Biochemist: The target is quinol monooxygenase YgiN from Microbacteriaceae: MKKVLLAQFTVAPSGAEVVRQLVVEYAHAVRAEKGNRLFAPTTRQDDPNSYLIFEEYENDEAFAVHLSTAHCAAFNAAIAPWIHGGATTLIELVDIESVGGANDSRTLV

The starting antibody Fv, numbered sequentially along each chain, is: VH: EVKLVESGGGLVQPGGSLSLSCAASGFIFGVYVMTWVRQPPGKALEWLALIRNEAAGETTEYSASVKGRFTISRDNSQSILYLQMNALRAEDSATYYCTRQRFGLDVFLYWGQGTTLTVSS VL: DIQMTQSPASLSVSVGETVTITCRATKNVDDDVAWYQQKQGRSPQLLVYAASFLADGVPSRFSGSGSGTQFSLRINSLQSEDFGNYYCQHGDDDSATFGGGTKLEIK

This is the structural model for those sequences.
Amino acid sequence: MKKVLLAQFTVAPSGAEVVRQLVVEYAHAVRAEKGNRLFAPTTRQDDPNSYLIFEEYENDEAFAVHLSTAHCAAFNAAIAPWIHGGATTLIELVDIESVGGANDSRTLV
Amino acid sequence: EVKLVESGGGLVQPGGSLSLSCAASGFIFGVYVMTWVRQPPGKALEWLALIRNEAAGETTEYSASVKGRFTISRDNSQSILYLQMNALRAEDSATYYCTRQRFGLDVFLYWGQGTTLTVSS
Amino acid sequence: DIQMTQSPASLSVSVGETVTITCRATKNVDDDVAWYQQKQGRSPQLLVYAASFLADGVPSRFSGSGSGTQFSLRINSLQSEDFGNYYCQHGDDDSATFGGGTKLEIK
Repeated sequence: MKKVLLAQFTVAPSGAEVVRQLVVEYAHAVRAEKGNRLFAPTTRQDDPNSYLIFEEYENDEAFAVHLSTAHCAAFNAAIAPWIHGGATTLIELVDIESVGGANDSRTLV
Repeated sequence: EVKLVESGGGLVQPGGSLSLSCAASGFIFGVYVMTWVRQPPGKALEWLALIRNEAAGETTEYSASVKGRFTISRDNSQSILYLQMNALRAEDSATYYCTRQRFGLDVFLYWGQGTTLTVSS
Repeated sequence: DIQMTQSPASLSVSVGETVTITCRATKNVDDDVAWYQQKQGRSPQLLVYAASFLADGVPSRFSGSGSGTQFSLRINSLQSEDFGNYYCQHGDDDSATFGGGTKLEIK
């Protein structure tokens, strides 16, 4: 089952440009991972310092590989001085169509 | 905009010394690996040295062709990369490029315009 | 030490043709190969990274492929602005190595 996440963090105004550059370049490293299916950085329209990064990986193992990469560790260390709380928030998501894939409709004729 | 500007090239006698510098702007210098690459006239690109970012301790690596003769260093407060070149030889004649890796990958994303060293008696 | 052997050393081709440039590593380098274009009198520019990913702004007529020890850069429907020198590169945490280059001349 694919692994779906939303990463969230808010950048202090003094770090706005540096974090934007880091996120753009980091995205290329993440998308080059064999198990990454999507890495889509966005910001809120009403707050360009509030990041929302939608991520998909082939499975739990692919996400574990992602977390073990040197570029993941380097990215989190590099942004930490500029973001509230010093760390990102990860929200695990479930694709609503996948949850229903084995649903009861198949048990009826 | 990311910008890299090399300077310090010129004409030097064999056995001489020269220091190159690279002024960087448009990014937070201390978070990136920085590298020197050279190209002799009409020849292939040759990687020379890298210096790691501040978080990795600014450790250095050198190609066998320059190890012991060249020293890479950085001043993160001024955003300047340096290459001190000693015991220069005719084969060191080249255009020297300052380059910055893409964050998270071992590829050279931004390049300066180069500065030319000629070693001649 | 990893060596990158690039071939051919030069090509003379017409606009509209398809060309393939190859690069061979002396050891397995997985997908850690990049390709660069260098036009006369200019600095190199990144074309391909991780064997097959196009850098931003690179036309889709360029493509990279390969893994392990064999790598290729393909240019479909060659344009006049594509002439110049092409280099493959392998890099890791400690070093980098370029291929010997391929000079692409438009006939």

Structural biologist: All structures and binding effects here are computed predictions, not measurements.

Biochemist: What does heavy-chain R102S/F103N do?

Structural biologist: The mutant ranks far lower. In CDR-H3, R102 lay against target E25 and H28, while F103 touched target L22, E25, A74, F75 and A78. That mostly nonpolar patch seems ill suited to asparagine, but the mutant has no reliable pose, and this pair alone cannot separate the swaps.

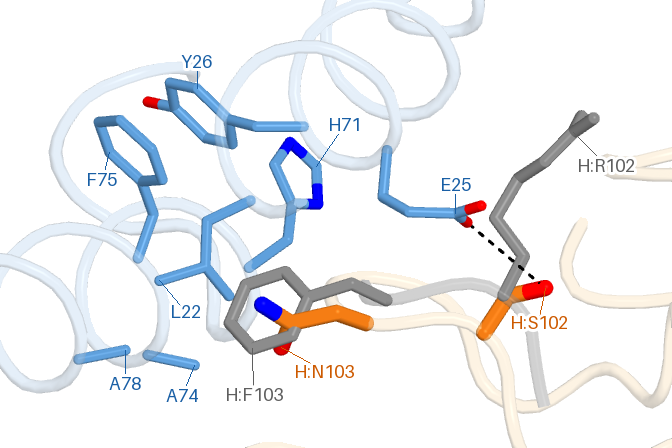
Heavy-chain R102S/F103N near target L22, E25 and F75, with old side chains gray, new ones orange and target residues blue. Throughout, dashed lines are the polar contacts of just the one model drawn; some don't hold up in repeat predictions, and the text doesn't count them.

Biochemist: And heavy-chain Y32R?

Structural biologist: It is predicted to diminish binding sharply. This CDR-H1 tyrosine only grazed target Q21, L22 and E25. Arginine might seem a partner for E25, but no dependable binding mode emerges; perhaps the ring helps shape the binding surface.

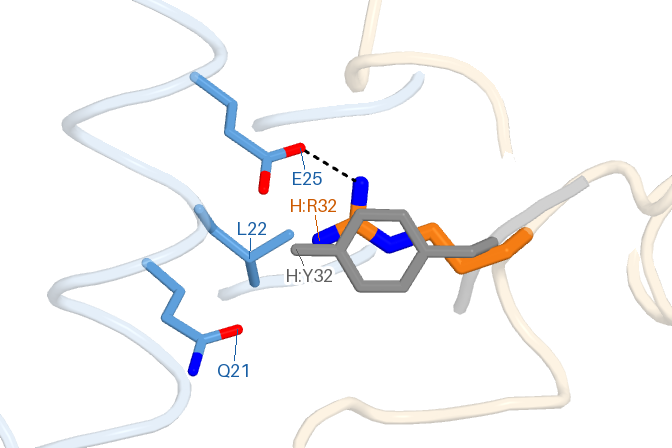
Heavy-chain Y32R with target Q21, L22 and E25.

Biochemist: What about light-chain A96S?

Structural biologist: The ranking is essentially unchanged, so the parent stays. Neither residue at this CDR-L3 position makes lasting contact with the target.

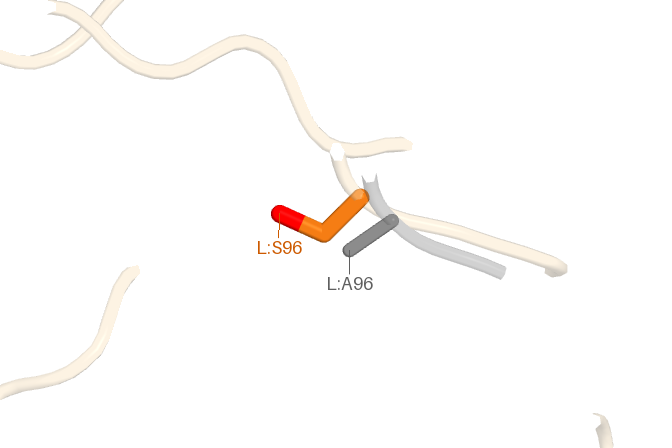
Light-chain A96S, with no target residue near enough to draw.

Biochemist: How does heavy-chain G104R with light-chain Y49H fare?

Structural biologist: The modelled interface deteriorates badly, leaving the pose uncertain. G104 in CDR-H3 skimmed target A29 and H71, where arginine may lack room. Framework Y49 lay against target H28 and hydrogen-bonded to it. Either swap could be responsible.

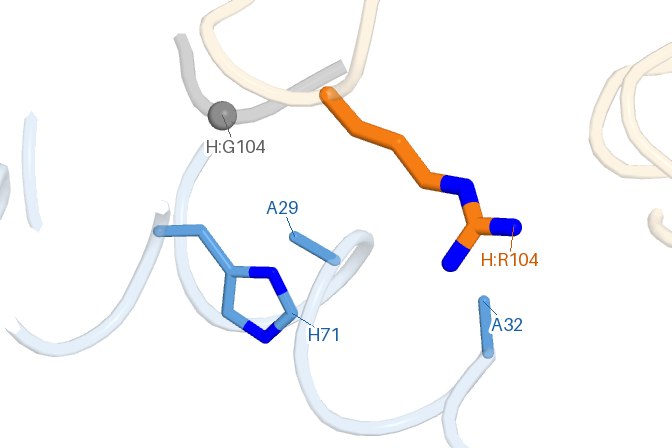
Heavy-chain G104R, overlaid on the parent's pose, with target A29, A32 and H71.

Biochemist: And heavy-chain Y32L/F103N?

Structural biologist: The predicted effect is strongly negative, again without a trustworthy pose. Both rings beside target L22 and E25 are gone, and the smaller replacements probably cannot fill their space.

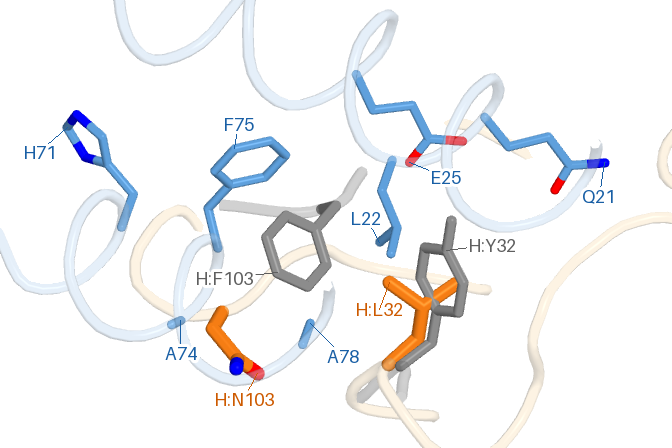
Heavy-chain Y32L/F103N, overlaid on the parent's pose, with target Q21, L22, E25 and F75.

Biochemist: What happens with heavy-chain R102S alone?

Structural biologist: It ranks far higher and becomes the parent. Serine only brushes target E25, giving up arginine's packing against E25 and H28, and heavy-chain F103 loses target A78. Those losses don't explain the gain, though arginine may have crowded the site. The result also points to F103N as the damaging half of the earlier R102S/F103N pair.

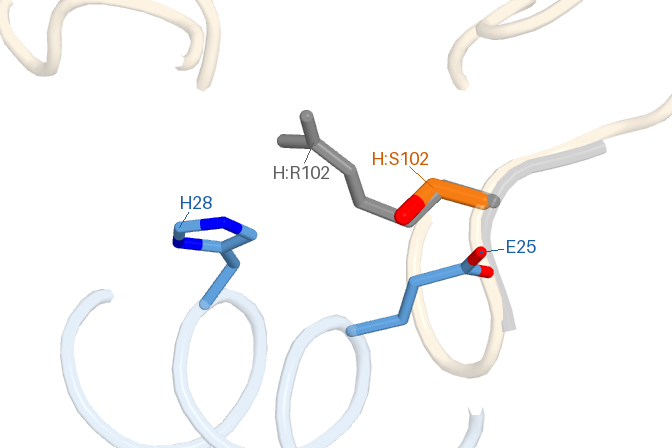
Heavy-chain R102S with target E25 and H28.

Biochemist: From there, what about heavy-chain Y32N/S102G?

Structural biologist: This mutant ranks much lower and cannot be placed with confidence. In the parent, Y32 hydrogen-bonds to target Q21. Asparagine may be too short to do so, and glycine may loosen CDR-H3, but their effects are inseparable here.

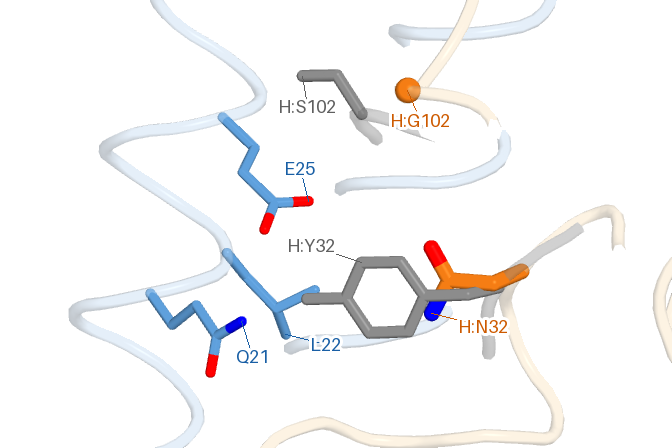
Heavy-chain Y32N/S102G with target Q21, L22 and E25.

Biochemist: And heavy-chain N53D/F108L?

Structural biologist: The pair is predicted to boost binding, and both swaps are carried forward. Neither position 53 in CDR-H2 nor 108 in CDR-H3 touches the target consistently, before or after, so contacts explain nothing and neither swap can take the credit.

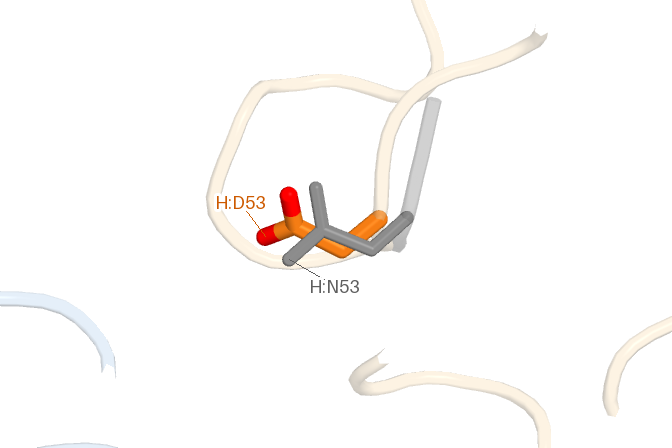
Heavy-chain N53D, with no target residue within drawing range.

Biochemist: What comes of heavy-chain F103W with light-chain Y49F?

Structural biologist: The modelled interface deteriorates greatly. Tryptophan keeps phenylalanine's contacts with target L22, E25, Y26, A74 and F75, and adds H71. Light-chain F49 rests on target H28, as tyrosine did. The contacts show no clear cause; the larger ring may fit awkwardly, or the missing hydroxyl may matter.

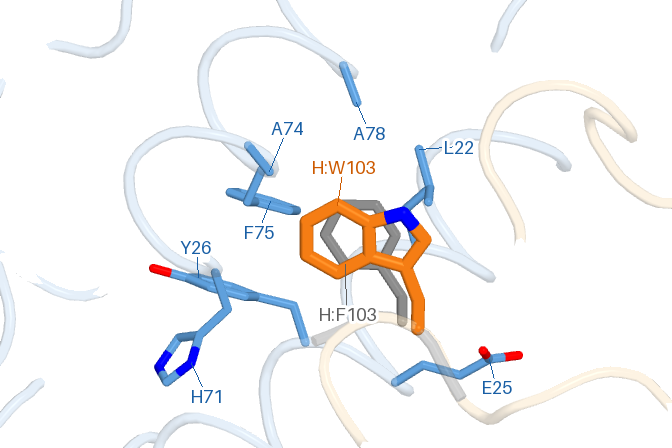
Heavy-chain F103W among target L22, E25, Y26, H71, A74 and F75.

Biochemist: How about heavy-chain Y32I with light-chain F53I?

Structural biologist: It ranks lower. Heavy-chain Y32 bonded to target Q21 and leaned on L22, whereas isoleucine merely grazes E25. In CDR-L2, I53 scarcely reaches target R31 and A32, which phenylalanine covered. Heavy-chain G26 and R100 lose hydrogen bonds to target Q21, while heavy-chain V2 and Y110 now contact it, and heavy-chain E1 reaches target E17. The binder seems to shift without replacing what the rings supplied.

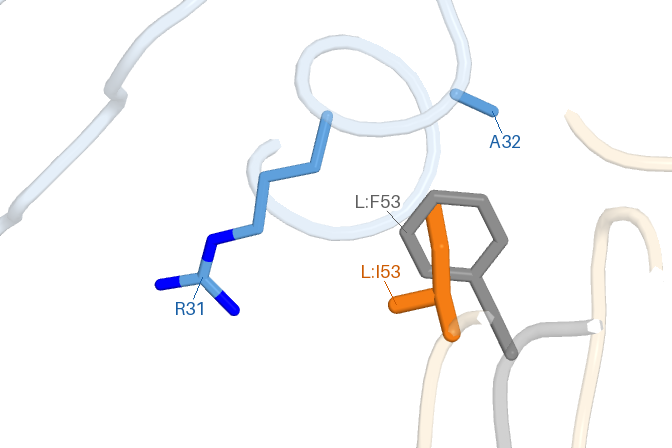
Light-chain F53I with target R31 and A32.

Biochemist: And heavy-chain F103L?

Structural biologist: The predicted effect is large and negative. Leucine keeps the backbone hydrogen bond to target E25 and the contact with F75, but loses packing against L22, E25, Y26 and A74. Heavy-chain Y32 also parts from target L22. Being hydrophobic is apparently insufficient; this pocket seems to need a broad, flat ring.

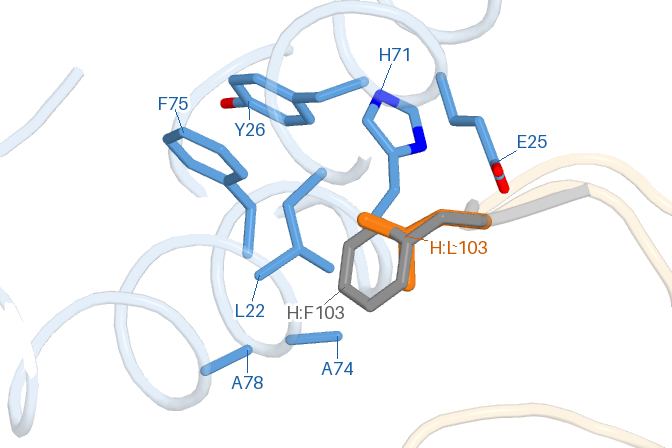
Heavy-chain F103L with target L22, E25, Y26, A74 and F75.

Biochemist: What does heavy-chain G26F/G104N give?

Structural biologist: A far lower ranking. F26 in CDR-H1 retains glycine's backbone hydrogen bond to target Q21, and N104 now presses on target H71, but heavy-chain Y32 loses its bond to Q21. Glycine permits tight turns and close approach, so either replacement could strain its loop.

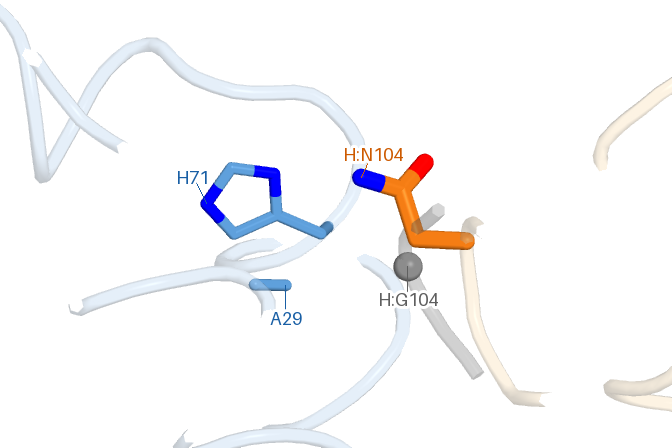
Heavy-chain G104N with target A29 and H71.

Biochemist: And heavy-chain V31M/F103R?

Structural biologist: It is predicted to diminish binding substantially. In CDR-H1, methionine trades valine's contact with target A78 for L22. R103 hydrogen-bonds to the backbone of target A74 and keeps its own backbone bond to E25, but packs only against L22. Heavy-chain I28 loses target W82, and heavy-chain Y32 loses Q21 and L22. A charge in this greasy pocket is a plausible cause, though methionine may contribute.

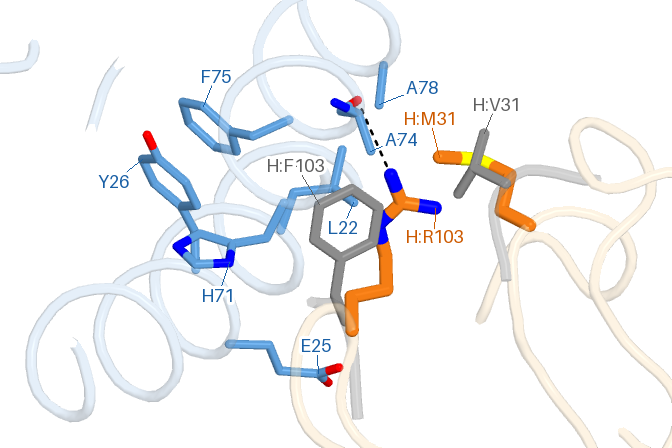
Heavy-chain V31M/F103R with target L22, E25, A74, F75 and A78.

Biochemist: What about heavy-chain Q101R?

Structural biologist: The predicted effect is neutral, and the parent stands. Like glutamine, arginine at this CDR-H3 position hardly touches target E25, so the added charge gains no salt bridge.

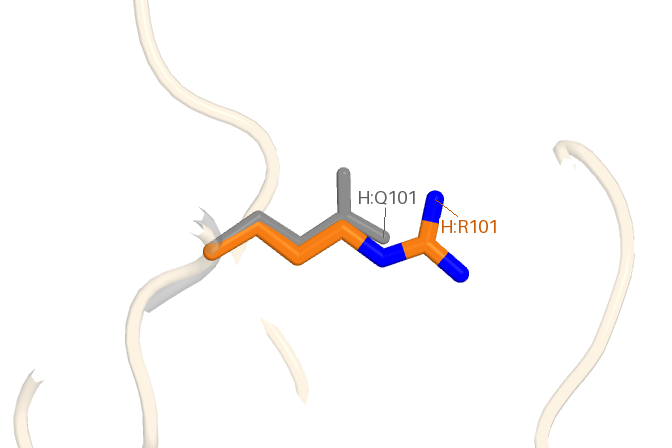
Heavy-chain Q101R, with no target residue close enough to show.

Biochemist: And heavy-chain I28L/Q101R?

Structural biologist: The modelled interface improves, and both swaps are kept. Leucine in CDR-H1 meets target V18 and W82, as isoleucine did, while R101 stays marginal. Heavy-chain Y32 loses its bond to target Q21, and heavy-chain F103 its contact with target Y26. Since Q101R alone was neutral, I28L probably drives the gain, perhaps through a better-fitting shape, though the contacts don't show why.

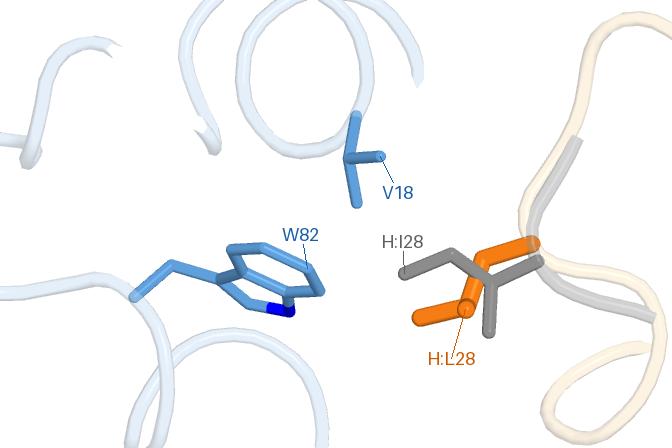
Heavy-chain I28L with target V18 and W82.

Biochemist: Which design is best overall?

Structural biologist: The one with heavy-chain I28L/N53D/Q101R/R102S/F108L, which ranks far above the start and has a confidently predicted interface: VH: EVKLVESGGGLVQPGGSLSLSCAASGFLFGVYVMTWVRQPPGKALEWLALIRDEAAGETTEYSASVKGRFTISRDNSQSILYLQMNALRAEDSATYYCTRRSFGLDVLLYWGQGTTLTVSS VL: DIQMTQSPASLSVSVGETVTITCRATKNVDDDVAWYQQKQGRSPQLLVYAASFLADGVPSRFSGSGSGTQFSLRINSLQSEDFGNYYCQHGDDDSATFGGGTKLEIK

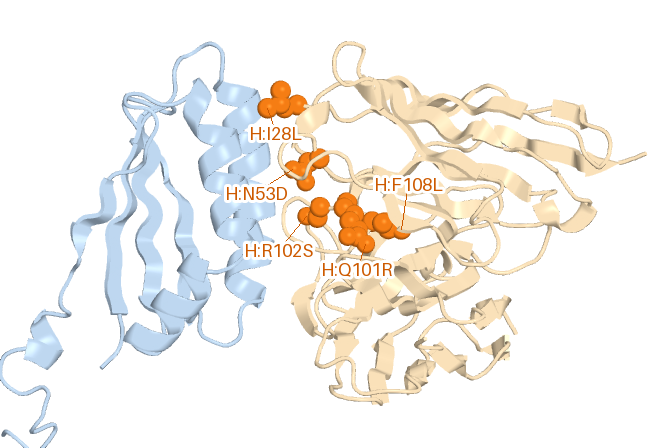
The final complex, with the target pale blue, the binder pale orange and changed side chains as orange spheres.

Biochemist: What does this target want from a binder?

Structural biologist: The predictions favor nonpolar coverage of its helices, centered on heavy-chain F103 against target L22, A74, F75 and A78. Around it, heavy-chain L28 meets target V18 and W82, Y32 meets L22, and L105 meets H28 and A29. Light-chain Y49 and F53 lay rings against target H28, R31 and A32.

Polar anchors complete the site: heavy-chain R100 forms a salt bridge with target E25, the heavy-chain G26 backbone bonds to target Q21, and light-chain D56 bonds to target H28.

At heavy-chain 102, the predictions prefer small serine to arginine. They argue against replacing heavy-chain F103 or Y32 and, more tentatively because those swaps came only in pairs, against enlarging heavy-chain G26 or G104 or altering the two light-chain rings.